# Minibinder design against a YubB ferredoxin-like domain

The target is a YubB ferredoxin-like domain-containing protein from Acinetobacter.

Target sequence: MTEQQHKNFILQEKELFKKSFVKGTIYDLSEHPSSETHPYDFADKNTNERWLGWLDHATENLNLKSDCMIGHTWFMKGSPVSALIKHAEEIYKAEVIAQNSKIKFGTDDNEVWWAHDVPYFGEVQMNWIKEDQEWDIYLDGCWQGPFNSKSECIQHLEECIQEKREEDQEHTA

Starting binder: SKILEEAKRRLKQYLKEVLSKYLNGGEPVDLEEVRRKLQEILSEFADKPESPSDFKKIKNLASSYEKIIEAVVR

This is the structural model for those sequences.
Amino acid sequence: MTEQQHKNFILQEKELFKKSFVKGTIYDLSEHPSSETHPYDFADKNTNERWLGWLDHATENLNLKSDCMIGHTWFMKGSPVSALIKHAEEIYKAEVIAQNSKIKFGTDDNEVWWAHDVPYFGEVQMNWIKEDQEWDIYLDGCWQGPFNSKSECIQHLEECIQEKREEDQEHTA
Amino acid sequence: SKILEEAKRRLKQYLKEVLSKYLNGGEPVDLEEVRRKLQEILSEFADKPESPSDFKKIKNLASSYEKIIEAVVR
């Protein structure tokens, strides 16, 4: 198999995809010039999202032929590929949310992490529980857990803050 | 960030292209080529103005996609 064979297959699929649109479609089917470094195949973002969806049928129709670990989770032979893709992307999402969080945690030992003046919750603490290989978070007056990572603790905290923010908006009439 | 979302989109598009070709094309998947192509995509974003931790997240996602391809085609 060659890179040229891969490119030819994709070119054929693009032509089938473009032919699937009705005449007068609202989608802009203009392509970017051919380039391996170009970030998008089509000029319009919405058309690119549909193009990715056109390719999705493979992920919905494939199952594992062998066991596979994604993050800390084993997926057994026969598991649908879409489940593994979803899990990998959930790990990525948790890590991005934790990175973008404005809540700053401090630590002296990398096992106990604390934050002050957290919106709605004030004092928040995350603990690594070495015996169980898991994280717990002190939030809203109680310890909550288990979590598989600090990023998941922070994602949970951000969700709780958002829930409180939404509750306040509902009561502000 | 815009750069990280573009990198994620490129990796997922490649994953879908490889799996679609595998399912529909009947051609064997060359895992060494997959690994090389994933590294090529990552290198396009390696020296962009993003934090090293942001880039690590994209590398981990690419590694997960590679594992998925391997577990499907082997």
């Amino acid at each position: 198999m060659t890179e040229q064979q891969h490119k030819n297959f994709i070119l054929q699929e693009k032509e089938l995809f473009k032919k699937s649109f009705v005449k007068g479609t609202i989608y802009d089917l203009s392509e970017h010039p051919s380039s391996e470094t170009h970030p998008y195949d089509f000029a319009d973002k919405n058309t690119n999202e549909r193009w990715l969806g056109w390719l999705d049928h493979a992920t919905e129709n494939l199952n594992l032929k062998s066991d596979c670990m994604i993050g800390h989770t084993w997926f057994m032979k026969g598991s649908p590929v879409s489940a593994l893709i979803k899990h990998a992307e959930e790990i990525y999402k948790a890590e991005v949310i934790a990175q973008n969080s404005k809540i700053k945690f401090g630590t002296d030992d990398n096992e106990v992490w604390w934050a002050h003046d957290v919106p709605y919750f004030g004092e928040v603490q995350m603990n690594w529980i070495k015996e169980d290989q898991e994280w717990d978070i002190y939030l809203d007056g109680c310890w909550q857990g288990p979590f598989n990572s600090k990023s998941e603790c922070i994602q949970h905290l951000e969700e709780c803050i958002q829930e409180k923010r939404e509750e306040d908006q509902e009561h502000t009439a | 960030s815009k750069i990280l979302e573009e990198a994620k989109r490129r990796l997922k598009q490649y994953l879908k292209e490889v799996l679609s070709k595998y399912l529909n094309g009947g051609e064997p998947v060359d895992l060494e080529e997959v690994r090389r192509k994933l590294q090529e995509i990552l290198s396009e974003f390696a020296d962009k103005p993003e934090s090293p931790s942001d880039f690590k997240k994209i590398k981990n996602l690419a590694s997960s996609y590679e594992k998925i391809i391997e577990a499907v085609v082997r």

All structures here are modeled, and every effect on binding is a prediction rather than a measurement.

## Helix 3 against target I70 to Y92

The first trial makes the binder substitutions V18T/L61I, and the predicted verdict is an impaired binder. L61 rests against target A88, E89 and Y92, which isoleucine only grazes, perhaps because it branches closer to the backbone. T18 also gives up a faint contact with target H6.

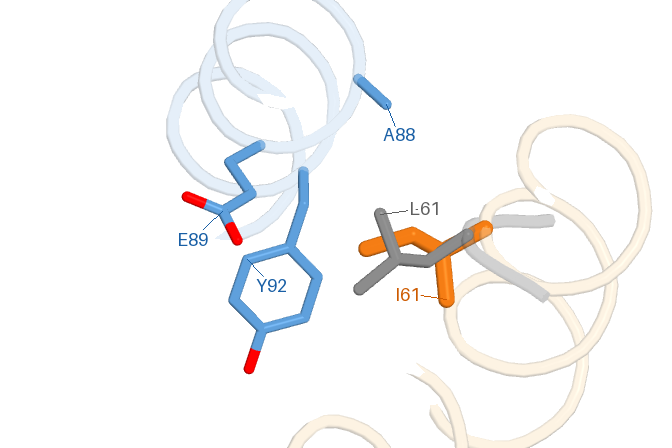
L61I beside target A88, E89 and Y92, with the old side chain gray, the new one orange and target residues blue. Here and below, any dashes link polar atoms that lie close in one sampled model; the text goes by what most predictions agree on, which may be fewer bonds.

The E44D/I68F form is predicted to grip the target far less tightly. Binder E44 has no stable target contact, whereas I68 nestles against target I70, L84 and I85. A rigid ring may fit that patch poorly, but the model cannot place the variant reliably.

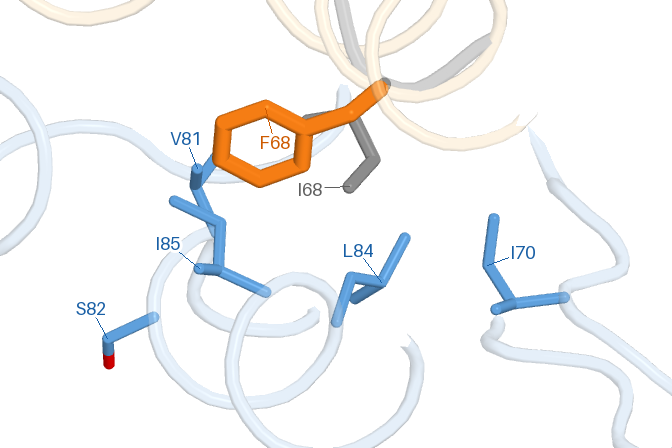
I68F, overlaid on the earlier pose, near target I70, L84 and I85.

## Helix 1 and the end of helix 3

Q13E/K21R neither helps nor hurts predicted binding appreciably. Position 13 loses its hydrogen bond to target D41, whose negative charge would be expected to repel glutamate, and position 21 leaves target M1 and F9. New contacts from binder L4 to target Y92 and V96 may compensate. The starting binder remains the best design so far.

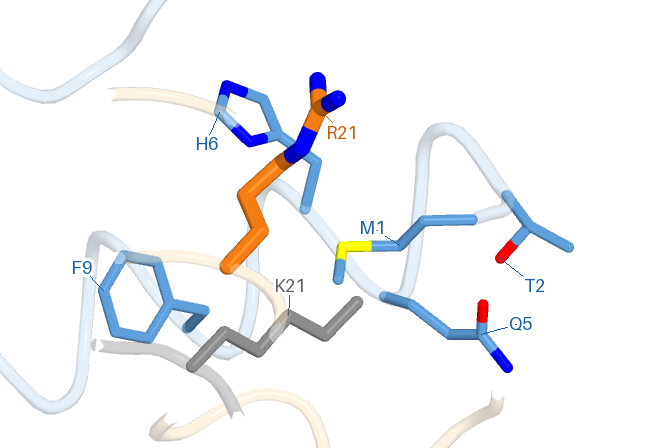
K21R near target M1, H6 and F9.

For L19V/D30V, the prediction is a severely impaired binder. Binder L19 lies against target L62, which the shorter valine may struggle to reach, while loop residue D30 only brushes target M1. With no dependable pose, the cause stays uncertain.

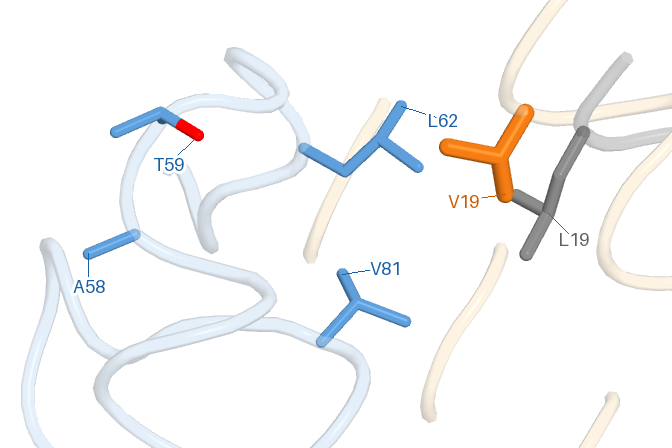
L19V near target A58, T59 and L62.

The L15I/A71L form is expected to hold the target much more weakly, and its placement is unresolved. Binder L15 normally meets target I85. Binder A71 sits against target C68 and forms backbone hydrogen bonds with target K65 and S66, a close approach that may leave little room for leucine.

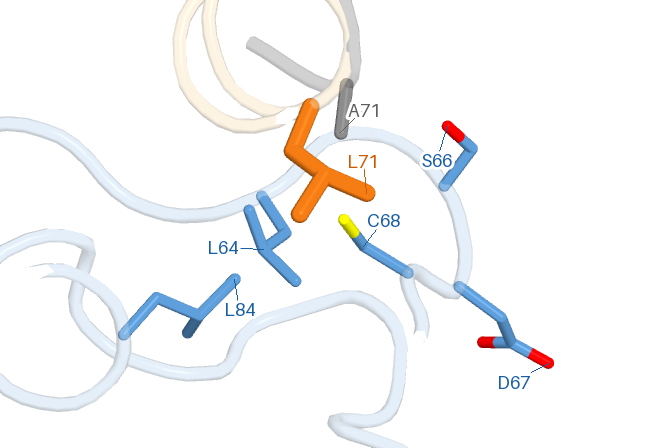
A71L, overlaid on the earlier pose, near target S66, D67 and C68.

K16R/I68A hurts predicted binding badly and yields no trustworthy pose. Binder K16 forms a salt bridge with target D56 and a hydrogen bond to the target L52 backbone; arginine keeps the charge but changes its geometry. Alanine at 68 removes most of the side chain that covers target I70, L84 and I85. Either change could be responsible.

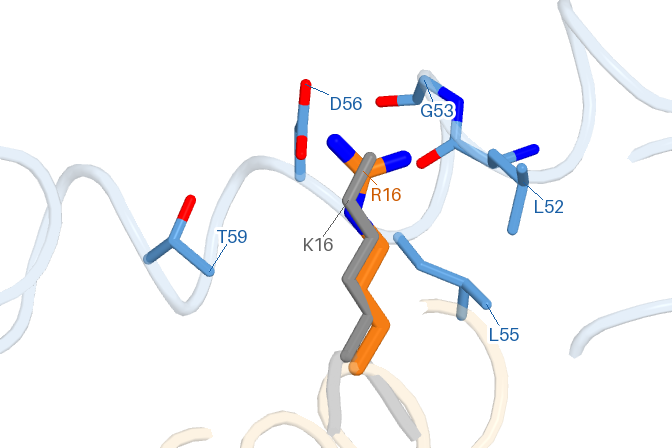
K16R, overlaid on the earlier pose, near target L52, L55 and D56.

## The surfaces around target Y92 and F9

The predicted verdict on D54N/L61F is a greatly impaired binder. Binder D54 only skims target Q99, while L61 is well seated on target A88, E89 and Y92. The ring alters the more engaged position, but the complex is too uncertain to show what it does.

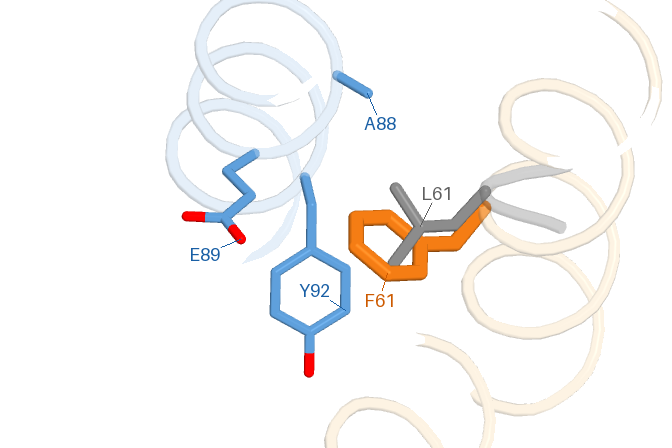
L61F beside target A88, E89 and Y92.

The S20L/K21R form is predicted to grip more tightly and becomes the best design so far. Serine at 20 touches target F9, and leucine extends that contact to target E13. Position 21 now lies against target H6 and F9 instead of M1 and F9. More nonpolar surface against the F9 ring is a plausible explanation, though K21R's earlier appearance with Q13E isolates neither substitution.

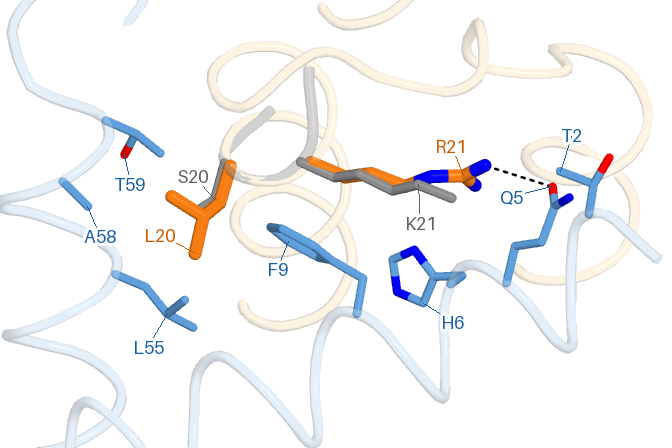
S20L/K21R near target H6, F9, L55 and T59.

Adding S64V/I68Y sharply reduces predicted binding, and the binder adopts a different pose. Position 64 moves from target I70 to Y92 and E95. Y68 keeps target I70 but leaves I85, reaching H87, A88 and I91 and hydrogen bonding to the L84 backbone. These new contacts apparently do not make up for the original arrangement.

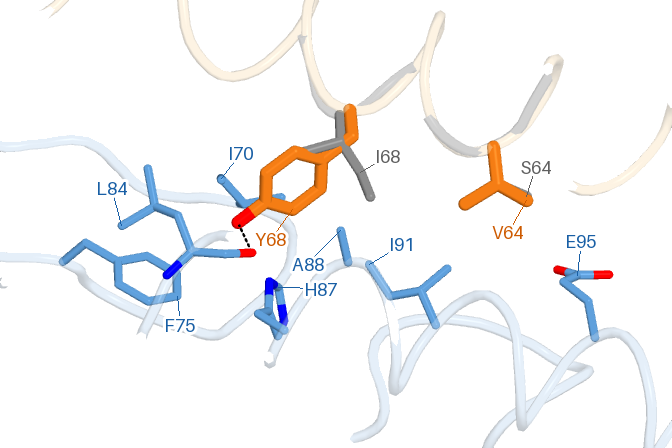
S64V/I68Y near target I70, L84, A88 and E95, with the old binder overlaid on the new pose.

E17I/D54L is a predicted improvement and is carried forward with S20L/K21R as the best design so far. Binder E17 hydrogen bonds to target H6 and H38 and touches I10; isoleucine gives up those bonds to nest among target I10, Y40 and L55. At 54, leucine trades a hydrogen bond with target Q99 for packing against V96 and Q99. Both changes put nonpolar side chains on largely nonpolar surfaces, so either or both may contribute.

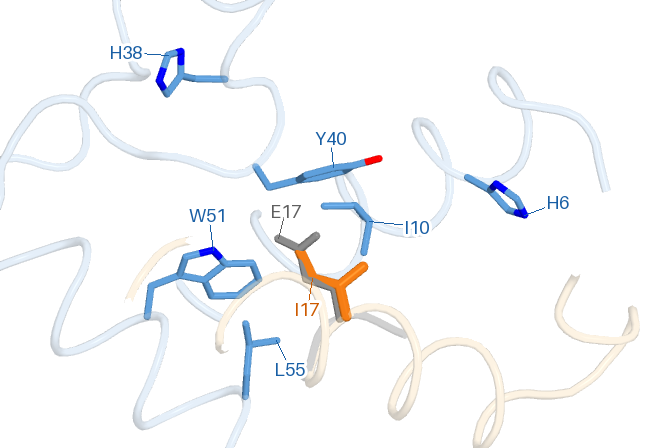
E17I among target H6, I10, H38, Y40 and L55.

## The target loop from L62 to D67

The L19Q/V72D form is expected to bind far more loosely, and no reliable pose emerges. Binder L19 covers target T59 and L62, while V72 lightly touches target L62 through K65 and V81. Putting an amide and a negative charge here probably costs favorable interactions with water without supplying good replacement partners.

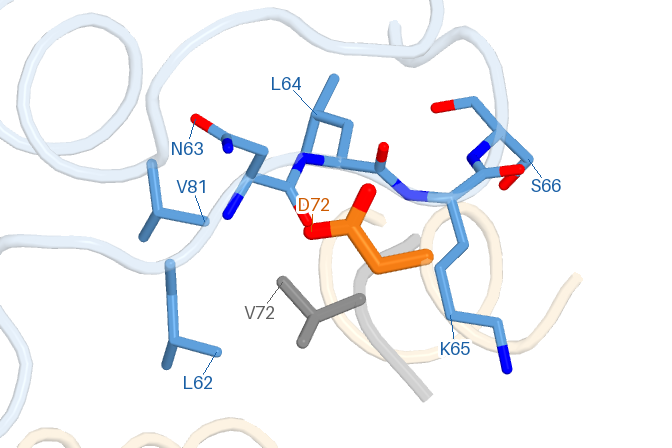
V72D, overlaid on the earlier pose, near target L62, K65 and V81.

Q13M/A71Y also hurts predicted binding greatly, leaving the placement uncertain. Binder Q13 hydrogen bonds to target D41 and the Y40 backbone, a role methionine cannot readily fill. Tyrosine at 71, like leucine earlier, may crowd the backbone pairing with target K65 and S66.

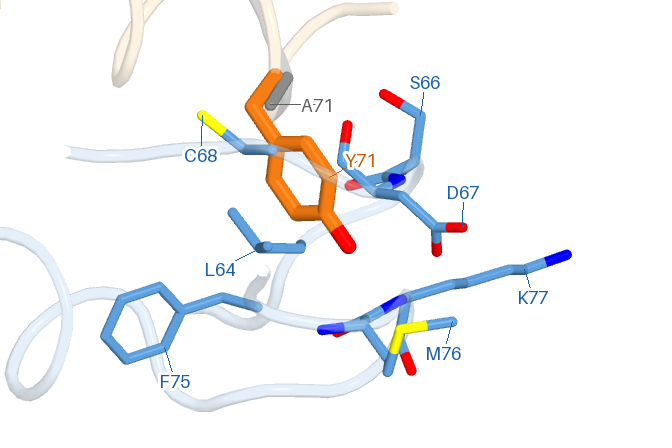
A71Y, overlaid on the earlier pose, near target S66, D67 and C68.

## The nonpolar patches and the target's N terminus

For I17V/L61F, the prediction is a much weaker binder. The shorter V17 retains target I10 and Y40 but no longer reaches L55. F61 keeps leucine's partners, target A88, E89 and Y92, while nearby binder Y65 loses its packing on E89. These modest changes do not fully explain so large a drop.

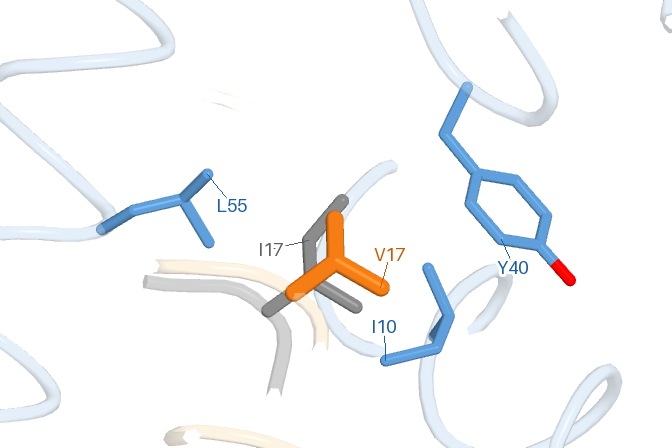
I17V beside target I10, Y40 and L55.

The L61M/V72I form is predicted to grip far less tightly. M61 keeps target E89 and Y92 but loses A88, while I72 settles against target V81. Binder S53 and L54 also lose packing on target Q99 and V96, respectively, suggesting that helix 3 sits less snugly.

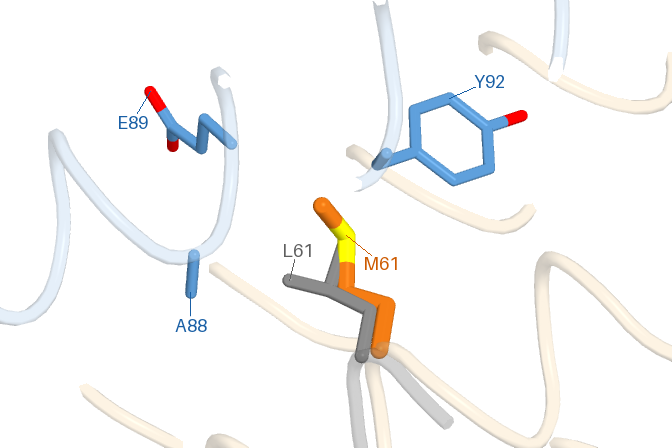
L61M beside target A88, E89 and Y92.

E27R/N60Y leaves predicted binding about the same and is not kept. Position 27 loses its packing and backbone hydrogen bond with target M1. Position 60 swaps a glancing contact with target E95 for equally faint ones with G71 and I91. Both positions appear peripheral, although a new salt bridge from binder K57 to target E95 could mask a loss.

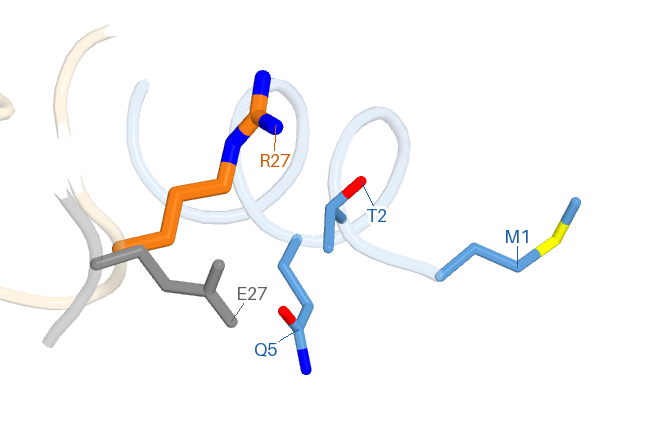
E27R near target M1, T2 and Q5.

## What this target wants

The best design overall carries E17I/S20L/K21R/D54L. It is predicted to bind far better than the starting binder, with a confidently modeled interface.

Final binder: SKILEEAKRRLKQYLKIVLLRYLNGGEPVDLEEVRRKLQEILSEFADKPESPSLFKKIKNLASSYEKIIEAVVR

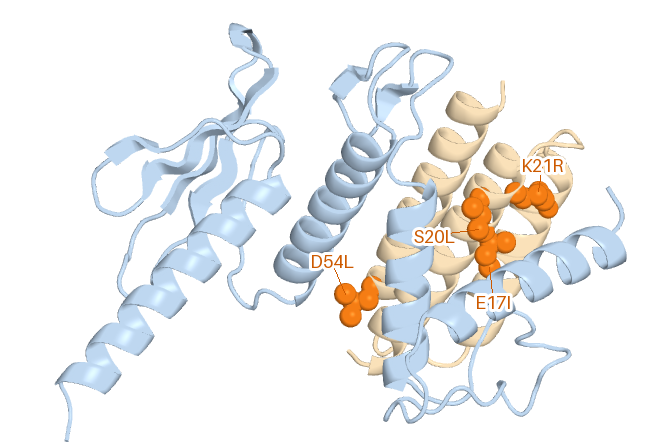
The final complex, with the target pale blue, the binder pale orange and the side chains that differ from the start as orange spheres.

Because substitutions come in pairs, preferences at single positions are inferences. On binder helix 1, the predictions favor aliphatic side chains with enough reach: I17 against target I10, Y40 and L55, L19 against target T59 and L62, and L20 against target F9. Binder L15 covers target I85. Polar groups with specific partners complete this face: binder Q13 with target Y40 and D41, K16 with target D56, and R21 with target H6. Q13 may be negotiable, since one variant loses its contacts at no net predicted cost.

On helix 3, the predictions favor L54 against target V96 and Q99, L61 against target A88, E89 and Y92, I68 against target I70, L84 and I85, and a small A71 where the two backbones pair. Every variant that replaces L61 or I68 fares worse, whether the new residue is aliphatic or aromatic, so exact shape seems to matter. The predictions argue against reshaping those two positions, adding bulk at 71, shortening 17 or 19, and putting polar groups at 19 and 72.